Substitutions in a minibinder against a heavy metal resistance protein

The target, from the heavy metal resistance protein of Pacificimonas flava: MADQASGLHEFVHEELDLTEAQERQLDALELRYAPERSSLEKKLAAANRKLAAAIKSEHRYGPRVSLAIENVHQILGDMQKTTVDHVFAMRELLSAEQRVEFDRRVNEALTRAED

The starting binder, 72 residues long: SDDEREFARAYLKQLREYAEANGASEELREEVAEMLDEVENGDPSDEELQEILIEMFQRKGQVYLEMLDRLQ

Predicted starting complex, target first:
Amino acid sequence: MADQASGLHEFVHEELDLTEAQERQLDALELRYAPERSSLEKKLAAANRKLAAAIKSEHRYGPRVSLAIENVHQILGDMQKTTVDHVFAMRELLSAEQRVEFDRRVNEALTRAED
Amino acid sequence: SDDEREFARAYLKQLREYAEANGASEELREEVAEMLDEVENGDPSDEELQEILIEMFQRKGQVYLEMLDRLQ
Repeated sequence: MADQASGLHEFVHEELDLTEAQERQLDALELRYAPERSSLEKKLAAANRKLAAAIKSEHRYGPRVSLAIENVHQILGDMQKTTVDHVFAMRELLSAEQRVEFDRRVNEALTRAED
Repeated sequence: SDDEREFARAYLKQLREYAEANGASEELREEVAEMLDEVENGDPSDEELQEILIEMFQRKGQVYLEMLDRLQ
């Protein structure tokens, strides 16, 4: 569970001067995306347990470890797709002026830049 | 074994570079550095080395997750 209060969703609520309608739309988006995010996190935890088990069983980088790693990568890819879809959905709710700041924040998150 | 130790050393060096390139937290970078130091300068038992192998693969995923969390 990530405990960082300065994520993109919080930035949008706190820094972009949303209208009440925009806030309701953003809240509805969170209700849509949160269950999928939670489900993928549980799948990732299970996949990591299977990876640990494969390593303990095989004692080398063999076919079972390789398959377990590929499964982890699949779940991480699904998490990326969901995250990107959520980012674009949030952006769609914003005015052109709000999008300028949103896009700057997204770039900072992708590059770790703090200016 | 010696083969597993050499594999872990090479992987952890690459993981350190990956963590830096992708903005990993100081805590995560320290964990990777500690594993690398143990493999290079310590004398891990076979069981300890097995735990390092498990942890190093999981830490690569964690670097990626930290990046995704910044987009949440």

The site is mostly helical, and the binder lays its third helix along it. Binder I54 and F57 cover a patch around target I55, binder Y64, L65 and L68 meet the stretch from target L76 to T83, and the binder's C-terminus reaches target H9, R37 and L110. All structures and effects on binding here are computed, so they are presumably sensible estimates but not measurements. Each trial modifies the best design so far, the incumbent, and is compared with it.

Trial 1. L65N+D69N is predicted to bind worse than the starting design. Binder L65 rests against target L44, L76 and M79, while D69 only grazes target A2. The variant cannot be placed reliably, but a polar amide is a plausible misfit among those hydrophobic side chains.

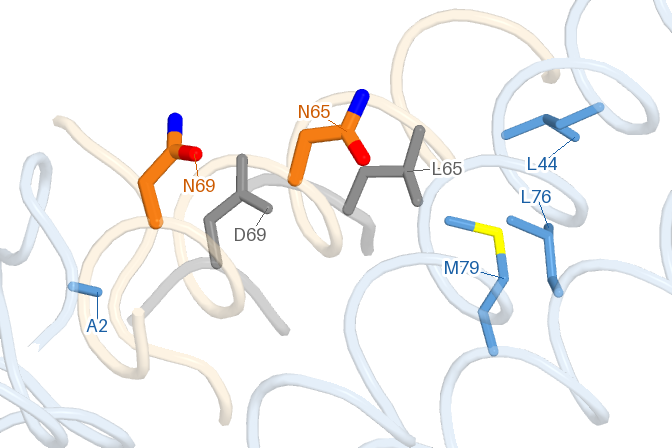
L65N+D69N near target L44, L76 and M79, with old side chains in gray, new ones in orange and target residues in blue. Each close-up shows one of several predicted models, with close polar atoms joined by dashes; the description keeps to bonds found in a majority of the models.

Trial 2. L53F+L71H is strongly disfavored by the calculation. Binder L53 hardly reaches target I55, whereas L71, at the end of the third helix, nestles against target T83, A109 and L110. The new contacts are uncertain, though histidine may be too polar for this largely nonpolar pocket.

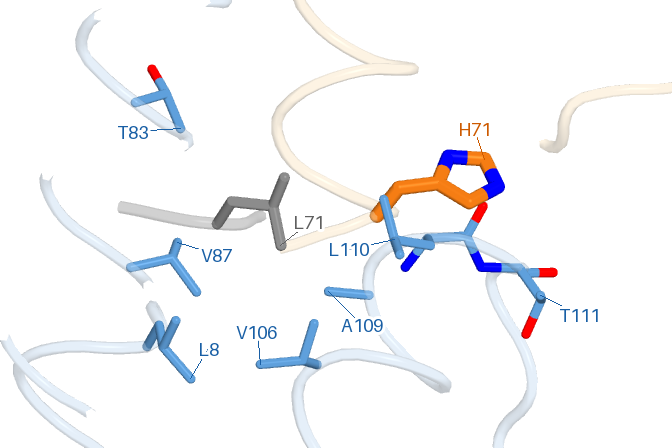
L71H, overlaid on the incumbent's pose, with target T83, A109 and L110.

Trial 3. R70K+L71F is predicted to bind worse. Binder R70 hydrogen-bonds to the backbone of target A109. Lysine keeps the charge but has fewer hydrogen-bond donors, and phenylalanine is bulkier than leucine. Without a dependable structure, either could be responsible.

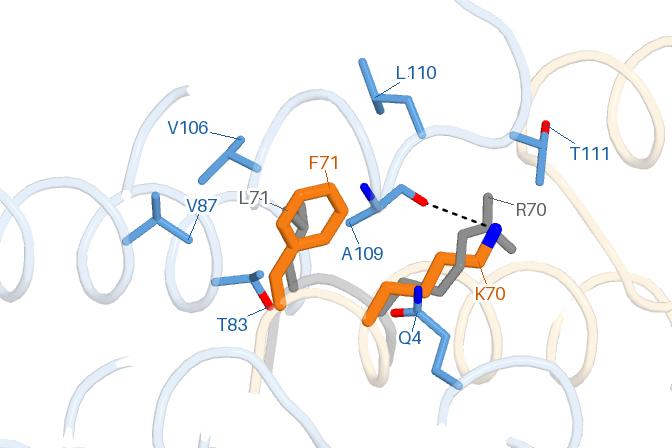
R70K+L71F beside target V106, A109 and L110.

Trial 4. G61Y+R70L is predicted to bind much worse. Leucine cannot make arginine's side-chain hydrogen bond to target A109, and tyrosine adds a large ring where binder G61 just brushes target L76. A lost bond and crowding are both possible, although the variant's position is unresolved.

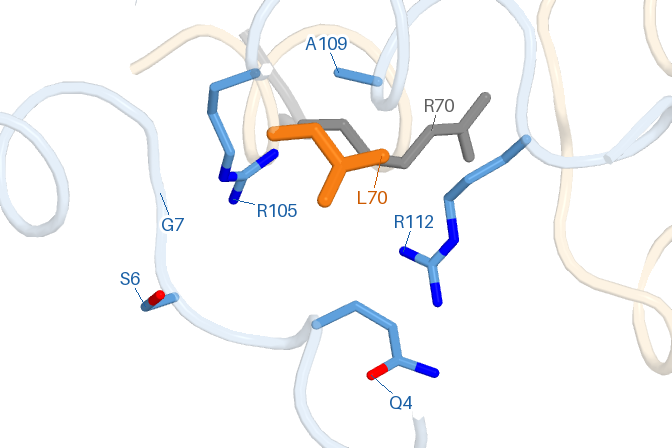
R70L near target R105, A109 and R112.

Trial 5. F7I+G23W is predicted to bind about as well as the incumbent, which stays. In the binder's first helix, I7 gives up the contact F7 makes with target Y61. In a loop, W23 lies against target R112 and adds a backbone hydrogen bond to it, where glycine scarcely touches. Elsewhere, binder Y64 and Q72 gain contacts, while Q58 leaves target N48 and L65 leaves target L76. Gains and losses may simply cancel.

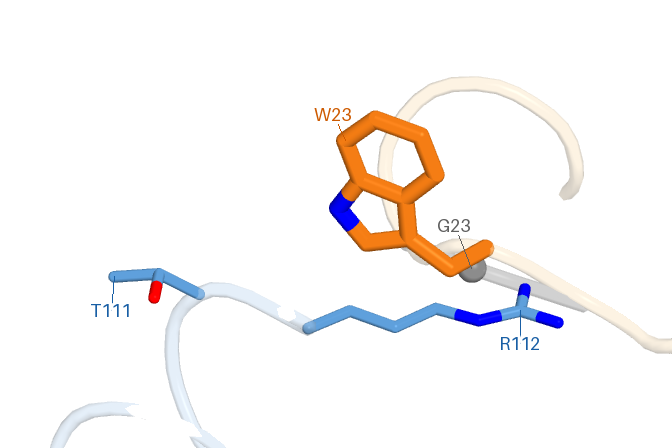
G23W with target T111 and R112.

Trial 6. Q58S+L71F is disfavored. Binder Q58 leans on target N48 and hydrogen-bonds to its backbone, a distance serine probably cannot span. The ring at binder position 71 may also fit poorly, and no trustworthy pose separates these explanations.

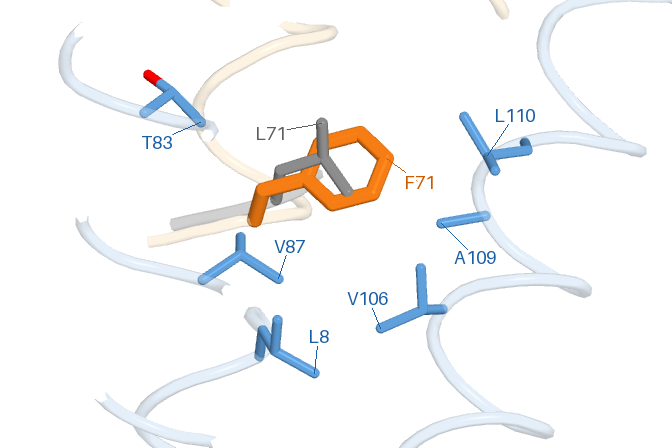
L71F among target L8, T83, V87 and L110.

Trial 7. I54F+L68M is predicted to bind worse. Binder I54 fits against target A52, I55 and K56, and L68 against target M79, Q80 and T83. Both replacements remain hydrophobic, which suggests that shape matters at one or both positions, though their packing is undetermined.

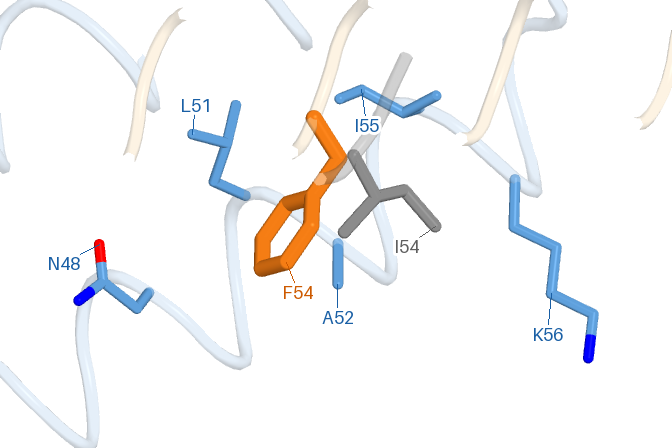
I54F facing target A52, I55 and K56.

Trial 8. I54K+D69I is heavily disfavored. Binder D69 has little contact to lose, but K54 would bring a positive charge to a hydrophobic patch beside target K56. That mismatch is an inference from the incumbent, as the variant finds no convincing placement.

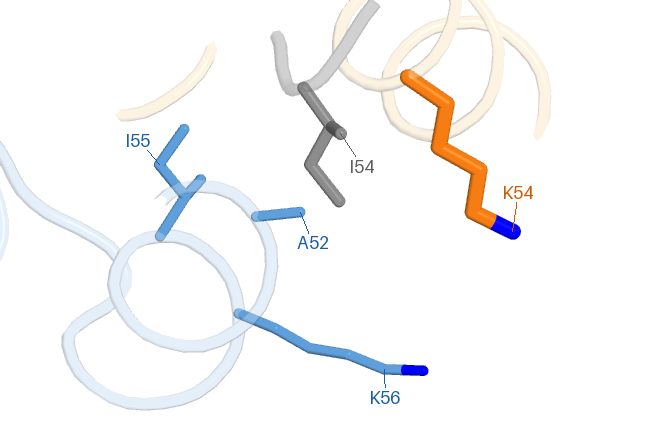
I54K alongside target A52, I55 and K56.

Trial 9. Q50E+L71Q is predicted to bind far worse. Binder Q50 touches target K56 and hydrogen-bonds to target H59, roles that glutamate could in principle keep. The new geometry is unclear, but a polar amide replacing L71 seems the likelier cause.

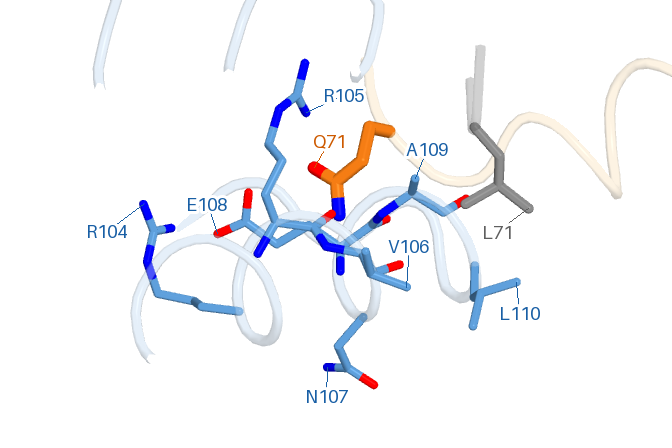
L71Q, superimposed on the incumbent's pose, near target V106, A109 and L110.

Trial 10. F57N+L71F is strongly disfavored, with no reliable arrangement of the complex. Binder F57 spans target I55, Y61 and I69, a surface that small, polar asparagine would cover poorly. The other pairs containing L71F fall less far, which points to F57N as an added cost without isolating it.

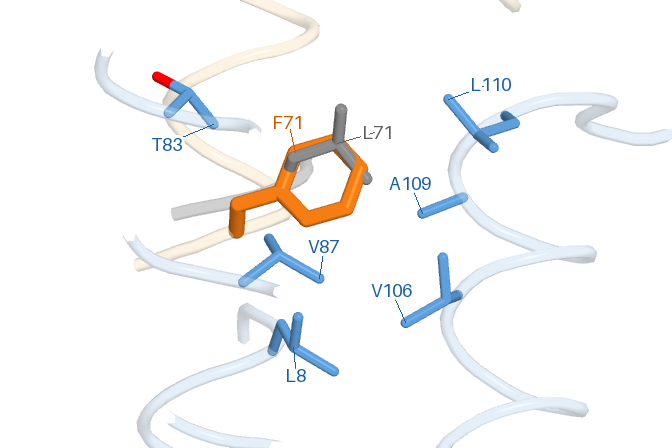
L71F with target T83, V106 and L110.

Trial 11. I54W+F57G is predicted to bind much worse. Both original residues press on target I55. Tryptophan may be too large, while glycine removes a ring and tends to destabilize helices. The modelled complex is too uncertain to tell which matters more.

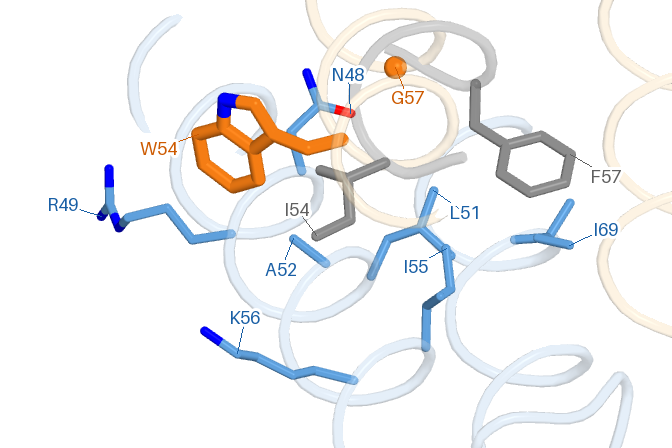
I54W+F57G around target L51, A52, I55 and I69.

Trial 12. Y64H+L71E is disfavored by a wide margin. Binder Y64 lies across target L76 and Q80 and hydrogen-bonds to the latter. No clear pose emerges, but histidine may fall short of that bond, and burying glutamate beside target L110 should be costly.

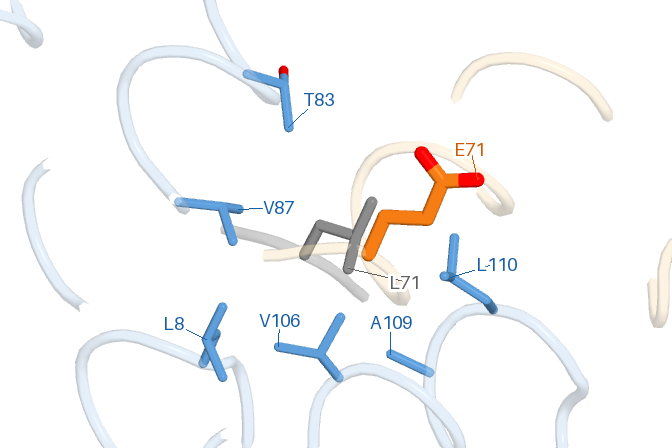
L71E, placed on the incumbent's pose, among target T83, A109 and L110.

Trial 13. Q58E+L71I is predicted to bind worse. Glutamate lacks the amide donor that binder Q58 can offer the backbone of target N48, and isoleucine branches closer to the main chain than leucine. Either could disturb the fit, and the new contacts remain unknown.

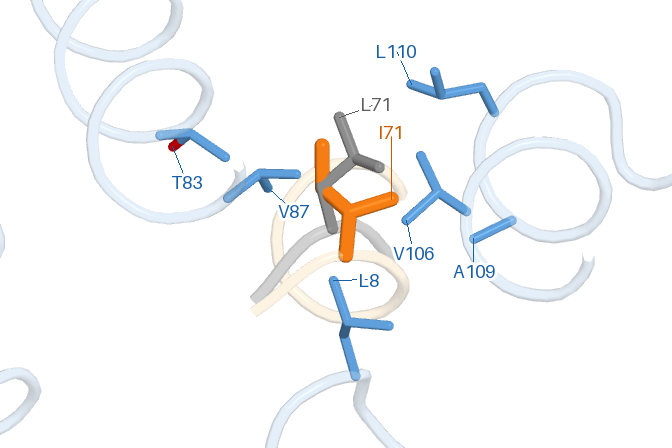
L71I beside target L8, V87 and L110.

Trial 14. L68V+R70M is strongly disfavored and has no well-defined pose. Valine would reach less far toward target M79 and T83, and methionine cannot replace arginine's hydrogen bond to target A109. Both pairs that make binder position 70 nonpolar fare very poorly, though each includes another substitution.

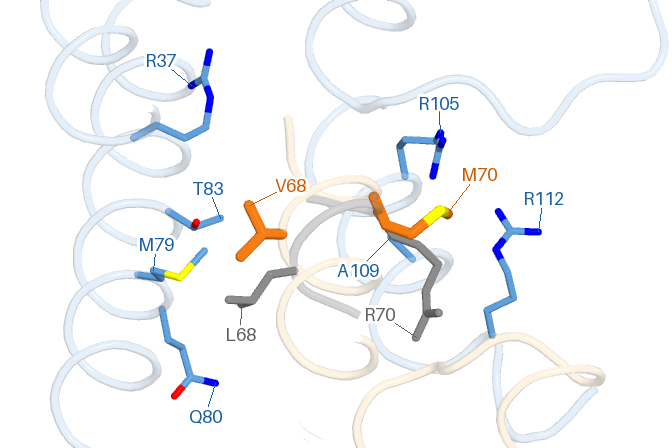
L68V+R70M near target M79, Q80, T83 and A109.

Trial 15. Q50D+Q72S is predicted to bind better and becomes the incumbent. Binder D50 keeps the hydrogen bond to target H59 and shifts its packing from target K56 to I55. At the C-terminus, S72 retains bonds to target H9 and R37, drops the one to T83, and adds bonds to target Y33 and the L8 backbone. Binder D69 gains a salt bridge with target R37, while Q58 loses its hold on target N48. The smaller serine may let the terminus settle closer, but neither substitution is tested alone.

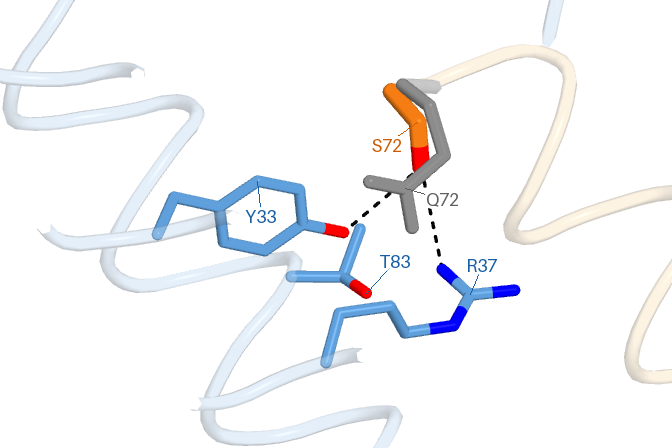
Q72S with target Y33, R37 and T83.

Trial 16. A24K+Y64T is disfavored relative to the new incumbent. Binder loop position 24 makes no lasting target contact with either side chain. T64 still touches target L76 but loses tyrosine's packing and hydrogen bond with target Q80. Binder F57 also slips from target I55 and Y61, and L65 from target L76, so the tyrosine may help seat the whole helix.

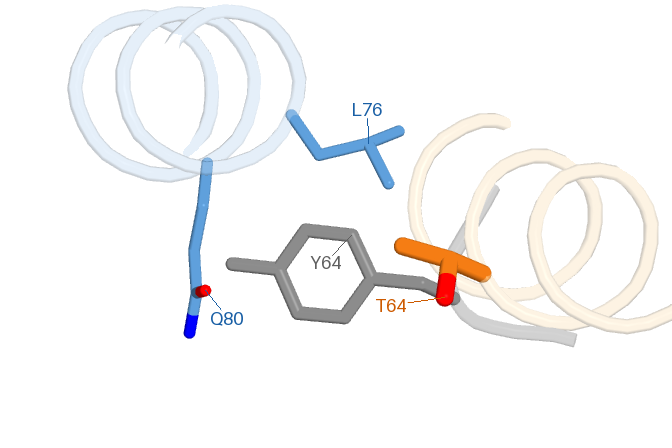
Y64T next to target L76 and Q80.

Trial 17. A21R+L65V is favored by the calculation and is carried forward. In the first helix, R21 only skims target R112, where alanine has no steady contact. V65 keeps target M79 but gives up L44 and L76. Binder Q58 returns to target N48 and L71 picks up target L8, although binder D69 nears the like-charged target E41. These mixed contacts do not clearly explain the gain. Together with trial 1, the result suggests that position 65 can shrink if it stays nonpolar.

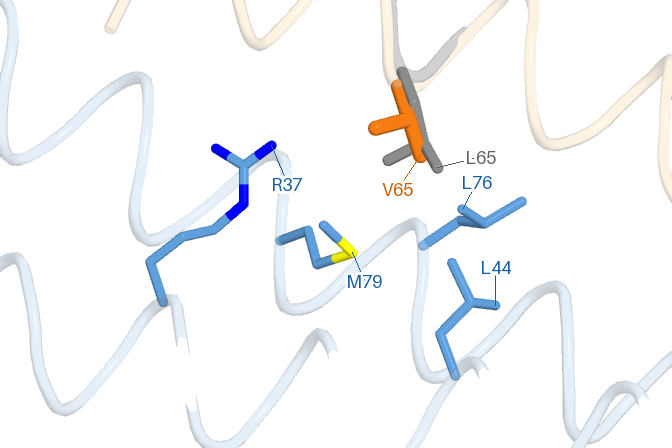
L65V near target L44, L76 and M79.

Trial 18. E4M+F7Y is predicted to bind better and replaces the incumbent. In the first helix, E4 scarcely meets target H59 and R60, whereas M4 rests on R60, perhaps because its flexible nonpolar chain suits arginine's aliphatic stem. Y7 preserves the contact with target Y61 that isoleucine loses in trial 5. Binder L71 lets go of target L8. The new packing may explain the gain, but the two substitutions cannot be separated.

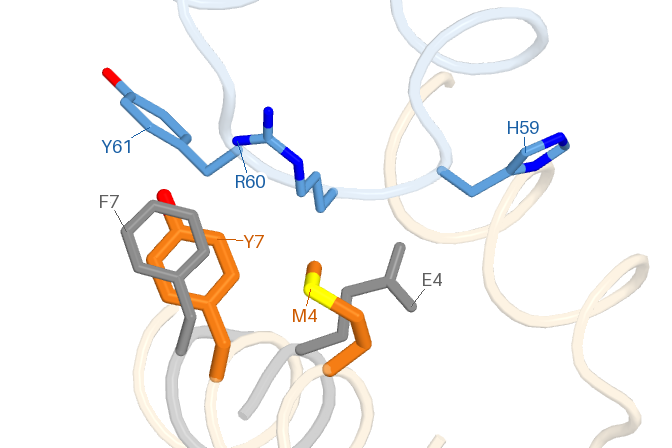
E4M+F7Y beside target H59, R60 and Y61.

The best design carries E4M+F7Y+A21R+Q50D+L65V+Q72S and is predicted to bind far better than the start, with a confidently modelled interface.

Its sequence: SDDMREYARAYLKQLREYAERNGASEELREEVAEMLDEVENGDPSDEELDEILIEMFQRKGQVYVEMLDRLS

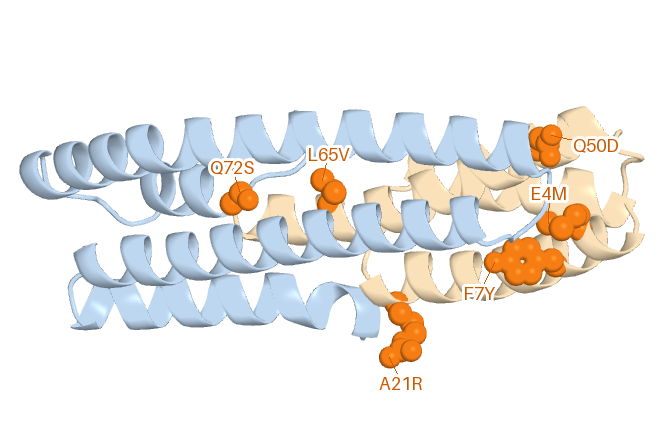
The final complex, with the target in pale blue, the binder in pale orange and side chains that differ from the start as orange spheres.

For this target, the predictions favor a binder helix with a closely fitted hydrophobic face: I54 and aromatic F57 at target I55, Y64 across target L76 and Q80, compact V65 and longer L68 at target M79, and L71 at target L110. They favor short polar side chains at either end, with D50 bonding to target H59 and S72 to target L8, H9, Y33 and R37. Binder E51 and D69 supply acidic partners for target K56 and R37, and R70 bonds to the backbone of target A109. On the first helix, methionine at position 4 and an aromatic ring at 7 suit the target loop at R60 and Y61.

The calculation disfavors designs that put polar or charged residues on the hydrophobic face, enlarge binder position 54, remove the ring at 57 or 64, or replace R70. Every variant that replaces L71 is also disfavored, and always strongly when the replacement is polar. Because all substitutions come in pairs, these preferences for single positions remain inferences.